The target was a bacterial DinB family protein.

Target sequence: MAGANSKDELHTYASRAARALVLLHEEHLRRCLTVWQQAKAAGVTLPEAGGPDYASLDALLHHILRSARLYMVRICQHLDLPDPEIAPPPDPERIESEAEPYLAHLLERWRLPLAPVTDEQMEPAEELYQAGMPYWIDAMLEHAVMHPIRHEFQLRELMARQTPNG

Starting minibinder sequence: MVEELVEYIKEEIKKLDQIAEFRIHRFKFPDYIVLLVEVYFPDLPDGKLVIRELDFKPSDPSDKSLEENKKMINLHLEVLEKVYKLLKED

The two are predicted to dock like this:
């Protein structure tokens, strides 16, 4: 019952925007897995020119989960926070059967690292802002939310073209 | 194509009543261009969202079309509206 007495970590965030993005990341990564499962069941084929991450639907899901892990790892590195302790995703040959428990692990670990991070910490210093493409933590976090959304959209488009209602 | 997408972003953001101001940044790299959009919510102190539109590869004929990029921008705006809604609930 250790978890029964802990506060919901998402209710104690220093940054309301970060809290919102973490919640949306969780919603959309779960939805992306559901759509991927539908694409897998429908036998969707990926474009030939997509590179190694597009070699198969299993490779694509591996890419999606690996990217979700790396976004948080890199955000923690840039904020000088401890490593978030997210395991690497399963290899593509095991990923279909292991994706759901892996996602549960990943999302659990995603809930903690940004809780103490303030809005000010999310924004780069002015000189970095003007030096080129500034590394903005809030932009990286928004990108992490958009990554599963983009792949969900891609998979839905492919399913619509390859598996019509007939 | 980048110029059309910048104008599209401006037009669509101006339709959203919850936004006070926005800034669009473009960064040019050898193989791609990145658009970043800062959006500020007037009724939420320190409320800010940064939209990071992905890399455009203008010399790659297999890269996303103008219409595909507009669809990606629409998805960003949906996330923007979801963020605003969550912030209002707090």
């Amino acid at each position: 019952m250790a978890g029964a007495n802990s506060k919901d970590e998402l209710h104690t965030y220093a940054s309301r925007a970060a809290r919102a993005l973490v919640l949306l990341h969780e919603e959309h990564l779960r939805r992306c897995l559901t759509v991927w499962q539908q694409a897998k069941a429908a036998g969707v084929t990926l474009p030939e020119a997509g590179g190694p991450d597009y070699a198969s639907l299993d490779a694509l899901l591996h890419h999606i989960l690996r990217s979700a892990r790396l976004y948080m790892v890199r955000i923690c590195q840039h904020l000088d926070l401890p490593d978030p302790e997210i395991a690497p995703p399963p290899d593509p040959e095991r990923i279909e059967s292991e994706a759901e428990p892996y996602l549960a692990h990943l999302l659990e670990r995603w809930r903690l690292p940004l809780a103490p991070v303030t809005d000010e910490q999310m924004e780069p210093a002015e000189e970095l802002y003007q030096a080129g493409m500034p590394y903005w933590i809030d932009a990286m976090l928004e990108h992490a939310v958009m990554h599963p959304i983009r792949h969900e959209f891609q998979l839905r488009e492919l399913m619509a073209r390859q598996t019509p209602n007939g | 194509m980048v110029e059309e997408l910048v104008e599209y972003i401006k037009e669509e953001i101006k339709k959203l009543d919850q936004i006070a101001e926005f800034r669009i940044h473009r960064f040019k790299f050898p193989d791609y261009i990145v658009l970043l959009v800062e959006v500020y919510f007037p009724d939420l102190p320190d409320g800010k969202l940064v939209i990071r539109e992905l890399d455009f590869k203008p010399s790659d004929p297999s890269d996303k079309s103008l219409e595909e990029n507009k669809k990606m921008i629409n998805l960003h705006l949906e996330v923007l509206e979801k963020v605003y809604k969550l912030l209002k609930e707090d």

All structures described here, like every rise, fall or lack of change in affinity, were computed rather than measured.

## Mutant 1

The binder first received Ile51Ser/Val79Thr/Val83Ala. Ile51, on strand 3, had grazed target Glu142; on helix 2, Val79 had rested against target Val145 and Met146, and Val83 against target Leu21. The mutant ranked level with the starting design, which remained the running best. Thr79 met target Met146 and Ile149, while Ser51 and Ala83 made only light contact. Threonine resembles valine in shape, which may have preserved the fit.

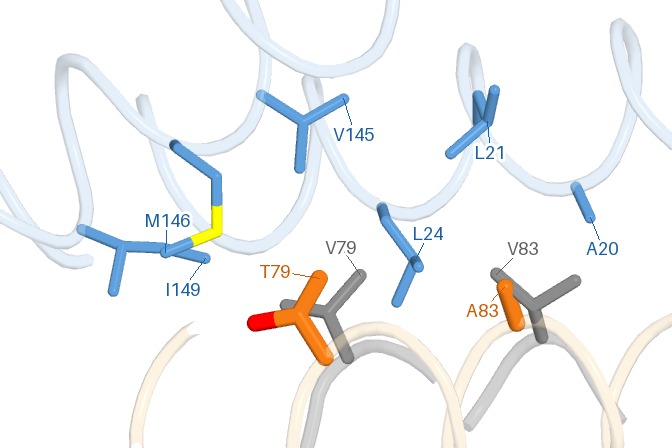
Val79Thr/Val83Ala near target Leu21, Val145 and Met146, with old side chains gray, new ones orange and target residues blue. In every panel, a dashed line is a polar contact in that particular model; the text counts only contacts that most of the models share.

## Mutant 2

Leu54Lys/Val79Ile/Val83Glu replaced the same two valines and a strand 4 leucine that had no steady target contact. Predicted affinity fell. Lys54 found no partner, Ile79 additionally reached target His28 and Ile149, and Glu83 lay against target Leu21. Placing a charge beside that nonpolar side chain may have outweighed the added packing.

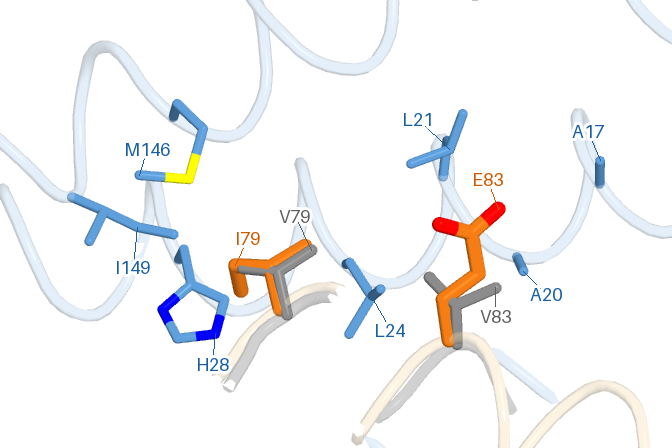
Val79Ile/Val83Glu with target Leu21, His28, Met146 and Ile149.

## Mutant 3

Phe27Gln/Leu54Gln changed that leucine again and removed a strand 1 ring that had covered target Gly132, Met133 and Pro134. The ranking hardly moved. Gln27 leaned on target Tyr129, and Gln54 formed a hydrogen bond to target Tyr135, possibly offsetting the lost aromatic contacts.

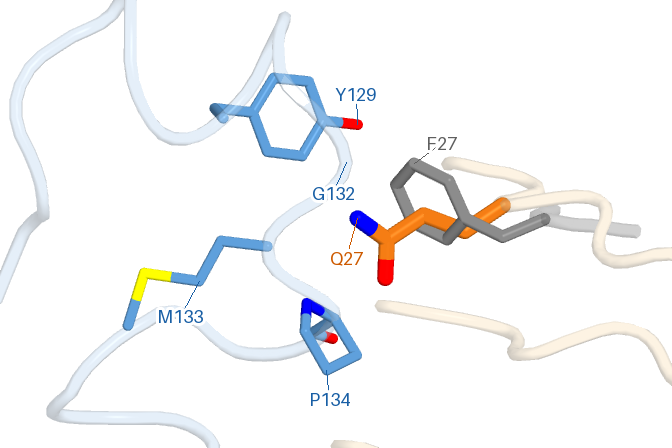
Phe27Gln beside target Tyr129, Gly132, Met133 and Pro134.

## Mutant 4

In Glu38Ala/Leu49His, the original residues on strands 2 and 3 had touched target Trp136 and Leu21, respectively. Predicted affinity held steady. Neither replacement kept a lasting contact, suggesting that the two interactions had contributed little.

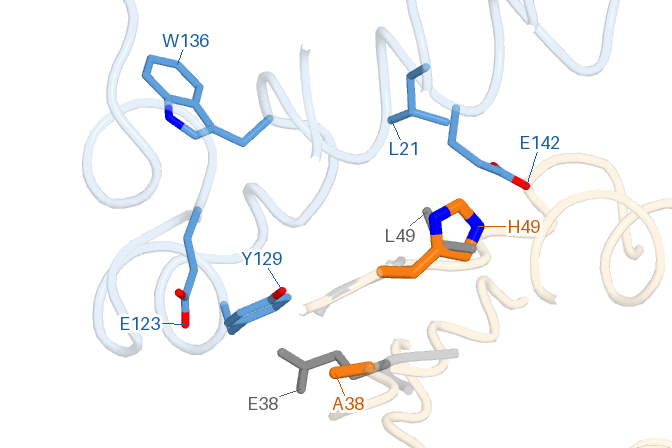
Glu38Ala/Leu49His with target Leu21, Glu123 and Trp136.

## Mutant 5

Asp63Glu/His76Asn altered a loop residue with no regular partner and a helix 2 histidine that had hydrogen-bonded to target Glu142 and touched target Met146. This mutant ranked alongside the running best. Asn76 retained both interactions, so a smaller polar side chain apparently sufficed. Glu63 remained unengaged.

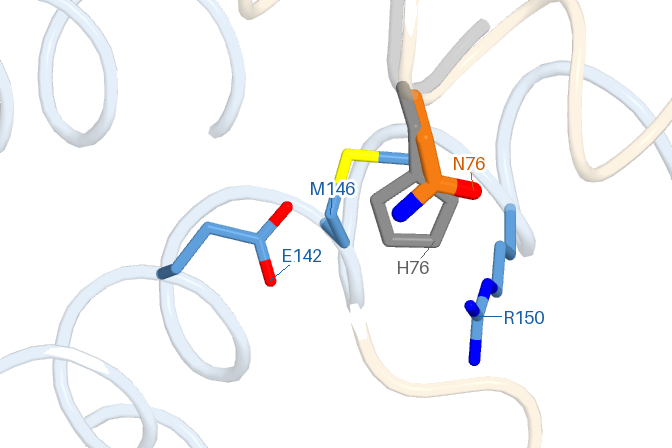
His76Asn near target Glu142, Met146 and Arg150.

## Mutant 6

Lys48Tyr/Ile51Ser/Lys71Tyr combined the earlier serine substitution with the replacement of two lysines. Lys48, on strand 3, had formed a salt bridge with target Glu123, and Lys71, on helix 2, had lain against target Phe153. Predicted affinity fell sharply. The complex could not be modelled reliably, leaving no contacts to explain the result. Because Ile51Ser had been tolerated in mutant 1, one or both bulky tyrosines seemed the likelier cause.

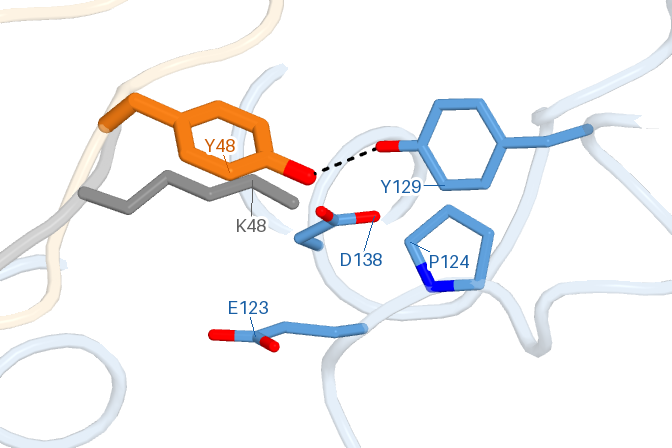
Lys48Tyr with target Glu123, Pro124, Tyr129 and Asp138.

## Mutant 7

Lys48Ser/Arg52Met replaced the same salt-bridging lysine and a loop arginine. Arg52 had touched target Ala139 and made hydrogen bonds to target His143 and, through backbone, Glu142. There was little change in predicted affinity. Ser48 lost contact and Met52 only brushed target Glu142, implying that neither positive charge was essential.

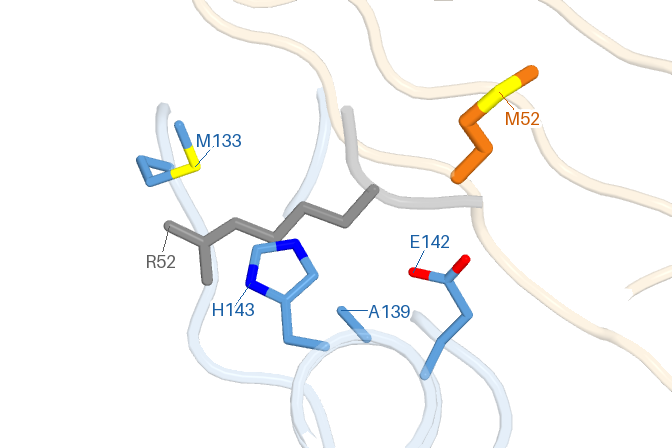
Arg52Met beside target Ala139, Glu142 and His143.

## Mutant 8

Phe29Ala/Glu38Ser shortened side chains on strands 1 and 2 that had met target Met133 and Trp136, respectively. The mutant ranked about the same. Ala29 had no stable contact and Ser38 grazed target Tyr129, but binder His25 and Leu36 both gained contact with target Pro134, perhaps compensating.

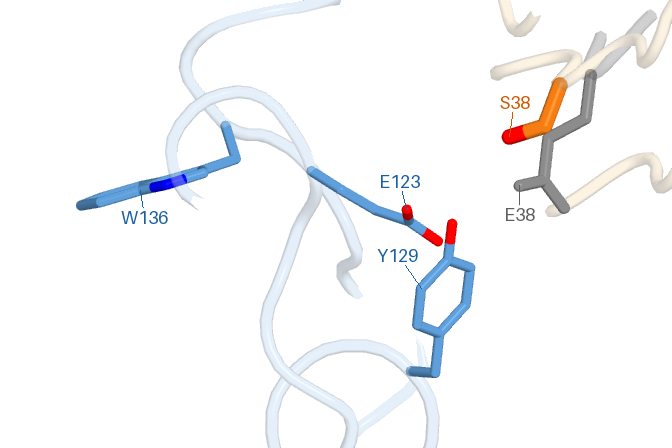
Glu38Ser near target Glu123, Tyr129 and Trp136.

## Mutant 9

Val79Leu/Val83Ser exchanged the helix 2 valines that had faced target Val145, Met146 and Leu21. Predicted affinity rose, and this mutant became the running best. Leu79 spanned target Leu21, Leu24, Glu142, Val145, Met146 and Ile149, whereas Ser83 touched the surface lightly. Target Arg150 also gained a salt bridge with binder Glu53 and a hydrogen bond with binder His76. Leucine probably filled the largely nonpolar space between the target helices more completely, although its effect could not be separated from that of serine.

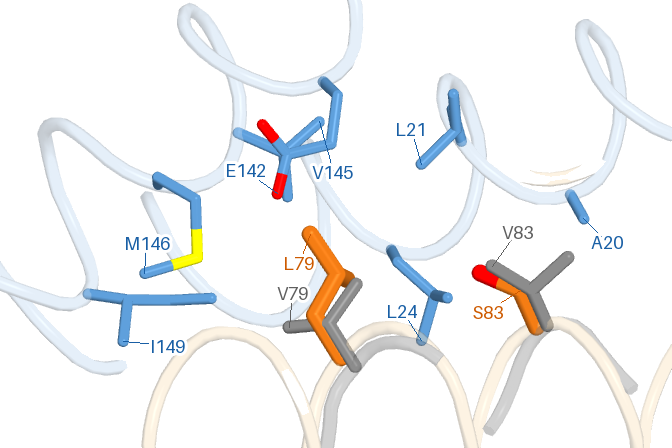
Val79Leu/Val83Ser among target Leu21, Leu24, Val145, Met146 and Ile149.

## Mutant 10

Tyr40Arg/Leu86Asp was made on the new running best. Tyr40, on strand 2, had skimmed target Glu123, and Leu86, on helix 2, had nestled against target Ala20 and Leu24. The mutant ranked far worse, and no dependable binding arrangement emerged. A short, charged aspartate would suit that nonpolar patch poorly, though Arg40 may have contributed.

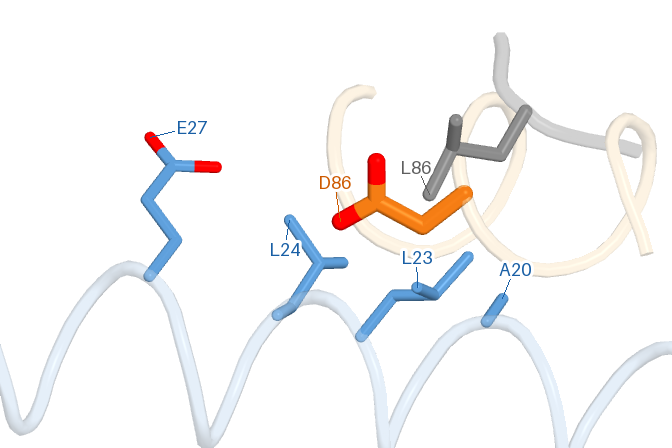
Leu86Asp overlaid on the earlier design's pose, near target Ala20, Leu23, Leu24 and Glu27.

## Mutant 11

Next came Leu36Glu/Leu49Ile/Ser83Val. Leu36, on strand 2, had rested on target Trp136; Leu49 had brushed target Ala17, and Ser83 target Ala20, Leu21 and Leu24. A fall in predicted affinity followed. Glu36 only grazed target Tyr129 and Pro134, and Ile49 had no steady partner. Val83 met target Leu24, while binder Leu79 lost contact with target Leu21. The restored valine may have disturbed the seating of helix 2, or the glutamate may have been ill suited to the nonpolar residues nearby.

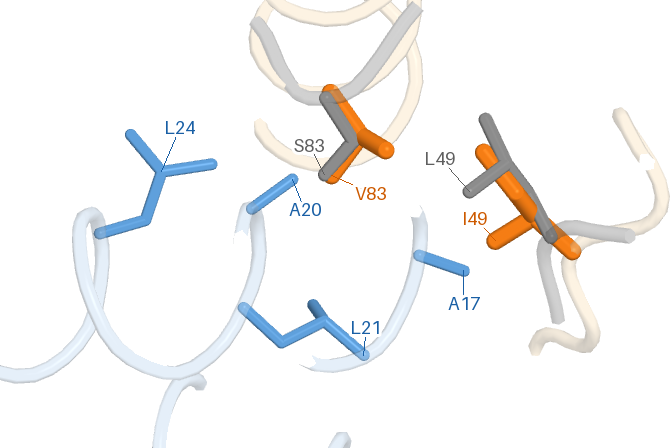
Leu49Ile/Ser83Val with target Ala17, Ala20, Leu21 and Leu24.

## Mutant 12

Before Phe27Tyr/Leu36Ile/Arg52Gly, Phe27 had touched target Met133, Leu36 target Trp136, and Arg52 target Ala139 and Glu142. The mutant ranked better, and all three substitutions were carried forward. Tyr27 lay along target Gly132, Met133, Pro134 and Trp136, hydrogen-bonding to the last. Ile36 stayed against that tryptophan, while Gly52 made only glancing contacts. Tyrosine's combination of a broad ring and a hydroxyl offered a plausible explanation, but none of the substitutions was tested alone.

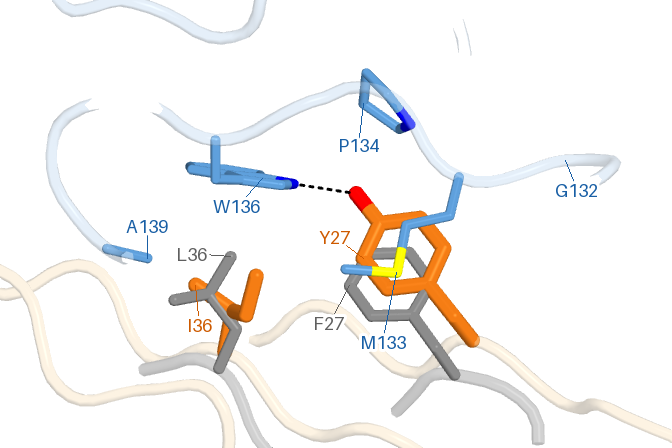
Phe27Tyr/Leu36Ile beside target Gly132, Met133, Pro134 and Trp136.

## Mutant 13

Gly47Glu/Ile51Leu/Glu53Asp affected strand 3 and its flanking loops. Gly47 had lacked a steady contact, Ile51 had grazed target Glu142, and Glu53 had leaned on target Met133. Predicted affinity was essentially unchanged, so the running best was kept. Glu47 formed a salt bridge with target Arg16 but approached the negative target Asp119. Leu51 behaved like isoleucine, and Asp53 hydrogen-bonded to target His143. Losses elsewhere, including the backbone hydrogen bond between binder Pro45 and target Arg16, may have cancelled the gains.

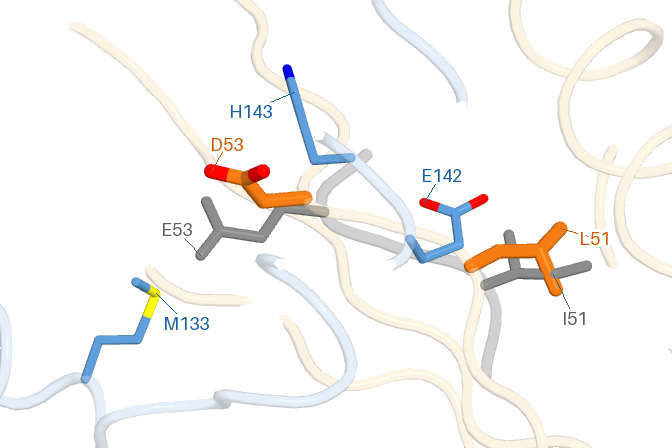
Ile51Leu/Glu53Asp near target Met133, Glu142 and His143.

## Mutant 14

Glu53Asp/Lys82Gln paired the same loop substitution with one on helix 2. Lys82 had touched target Leu24, formed a salt bridge with target Glu27 and hydrogen-bonded to target His28, close to the positive target Arg31. The ranking stayed much the same. Asp53 again bonded to target His143, and Gln82 kept the Leu24 and His28 contacts. Removing the lysine's charge eliminated both an attraction and a repulsion, which perhaps balanced out.

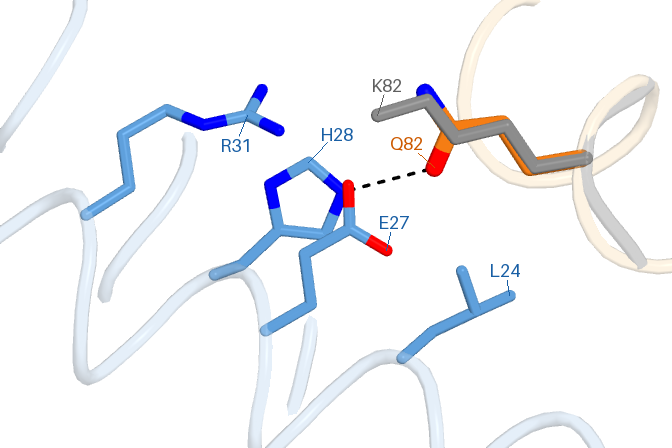
Lys82Gln with target Leu24, Glu27, His28 and Arg31.

## Mutant 15

In Phe29Ile/Asp46Phe/Leu79Asp, the original Phe29 had touched target Gln130 and Met133, loop residue Asp46 had sat near target Asp119, and Leu79 had bridged the target helices bearing Leu24 and Met146. Predicted affinity fell steeply, and the binder could not be placed with confidence. The cost of burying a charge at position 79 seemed the likeliest cause, although the other substitutions could not be excluded.

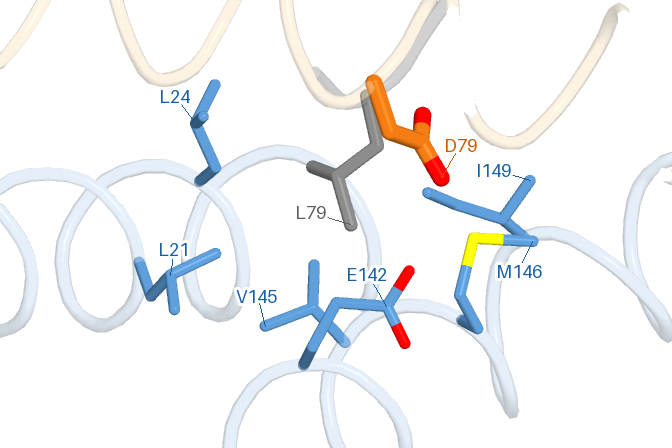
Leu79Asp overlaid on the earlier design's pose, among target Leu21, Leu24, Glu142 and Met146.

## The best design and its lessons

Mutant 12 was the best overall. It ranked better than the starting design, had a confidently predicted interface and carried Phe27Tyr/Leu36Ile/Arg52Gly/Val79Leu/Val83Ser.

Final sequence: MVEELVEYIKEEIKKLDQIAEFRIHRYKFPDYIVLIVEVYFPDLPDGKLVIGELDFKPSDPSDKSLEENKKMINLHLELLEKSYKLLKED

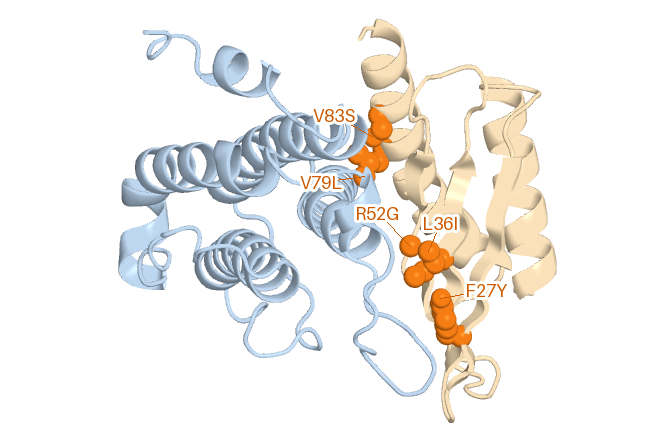
The final complex, with the target pale blue, the binder pale orange and side chains that differ from the start shown as orange spheres.

The predictions favored a nonpolar face on binder helix 2, with leucines at 75, 79 and 86 against the target's helices and a small residue such as serine at 83. Beside these, binder positions 76 and 82 suited polar side chains able to hydrogen-bond to target Glu142 and His28. On the strands, the preferred combination placed tyrosine at 27 and a nonpolar residue at 36 against the target loop from Gly132 to Trp136. The charges at binder positions 38, 48, 52 and 82 appeared dispensable.

The predictions argued against acidic residues at binder positions 36, 83 and especially 79 and 86, and against tyrosines at 48 and 71 together. Each warning came from combined substitutions, but the recurring preference was for close, uncharged packing over the target's nonpolar surfaces.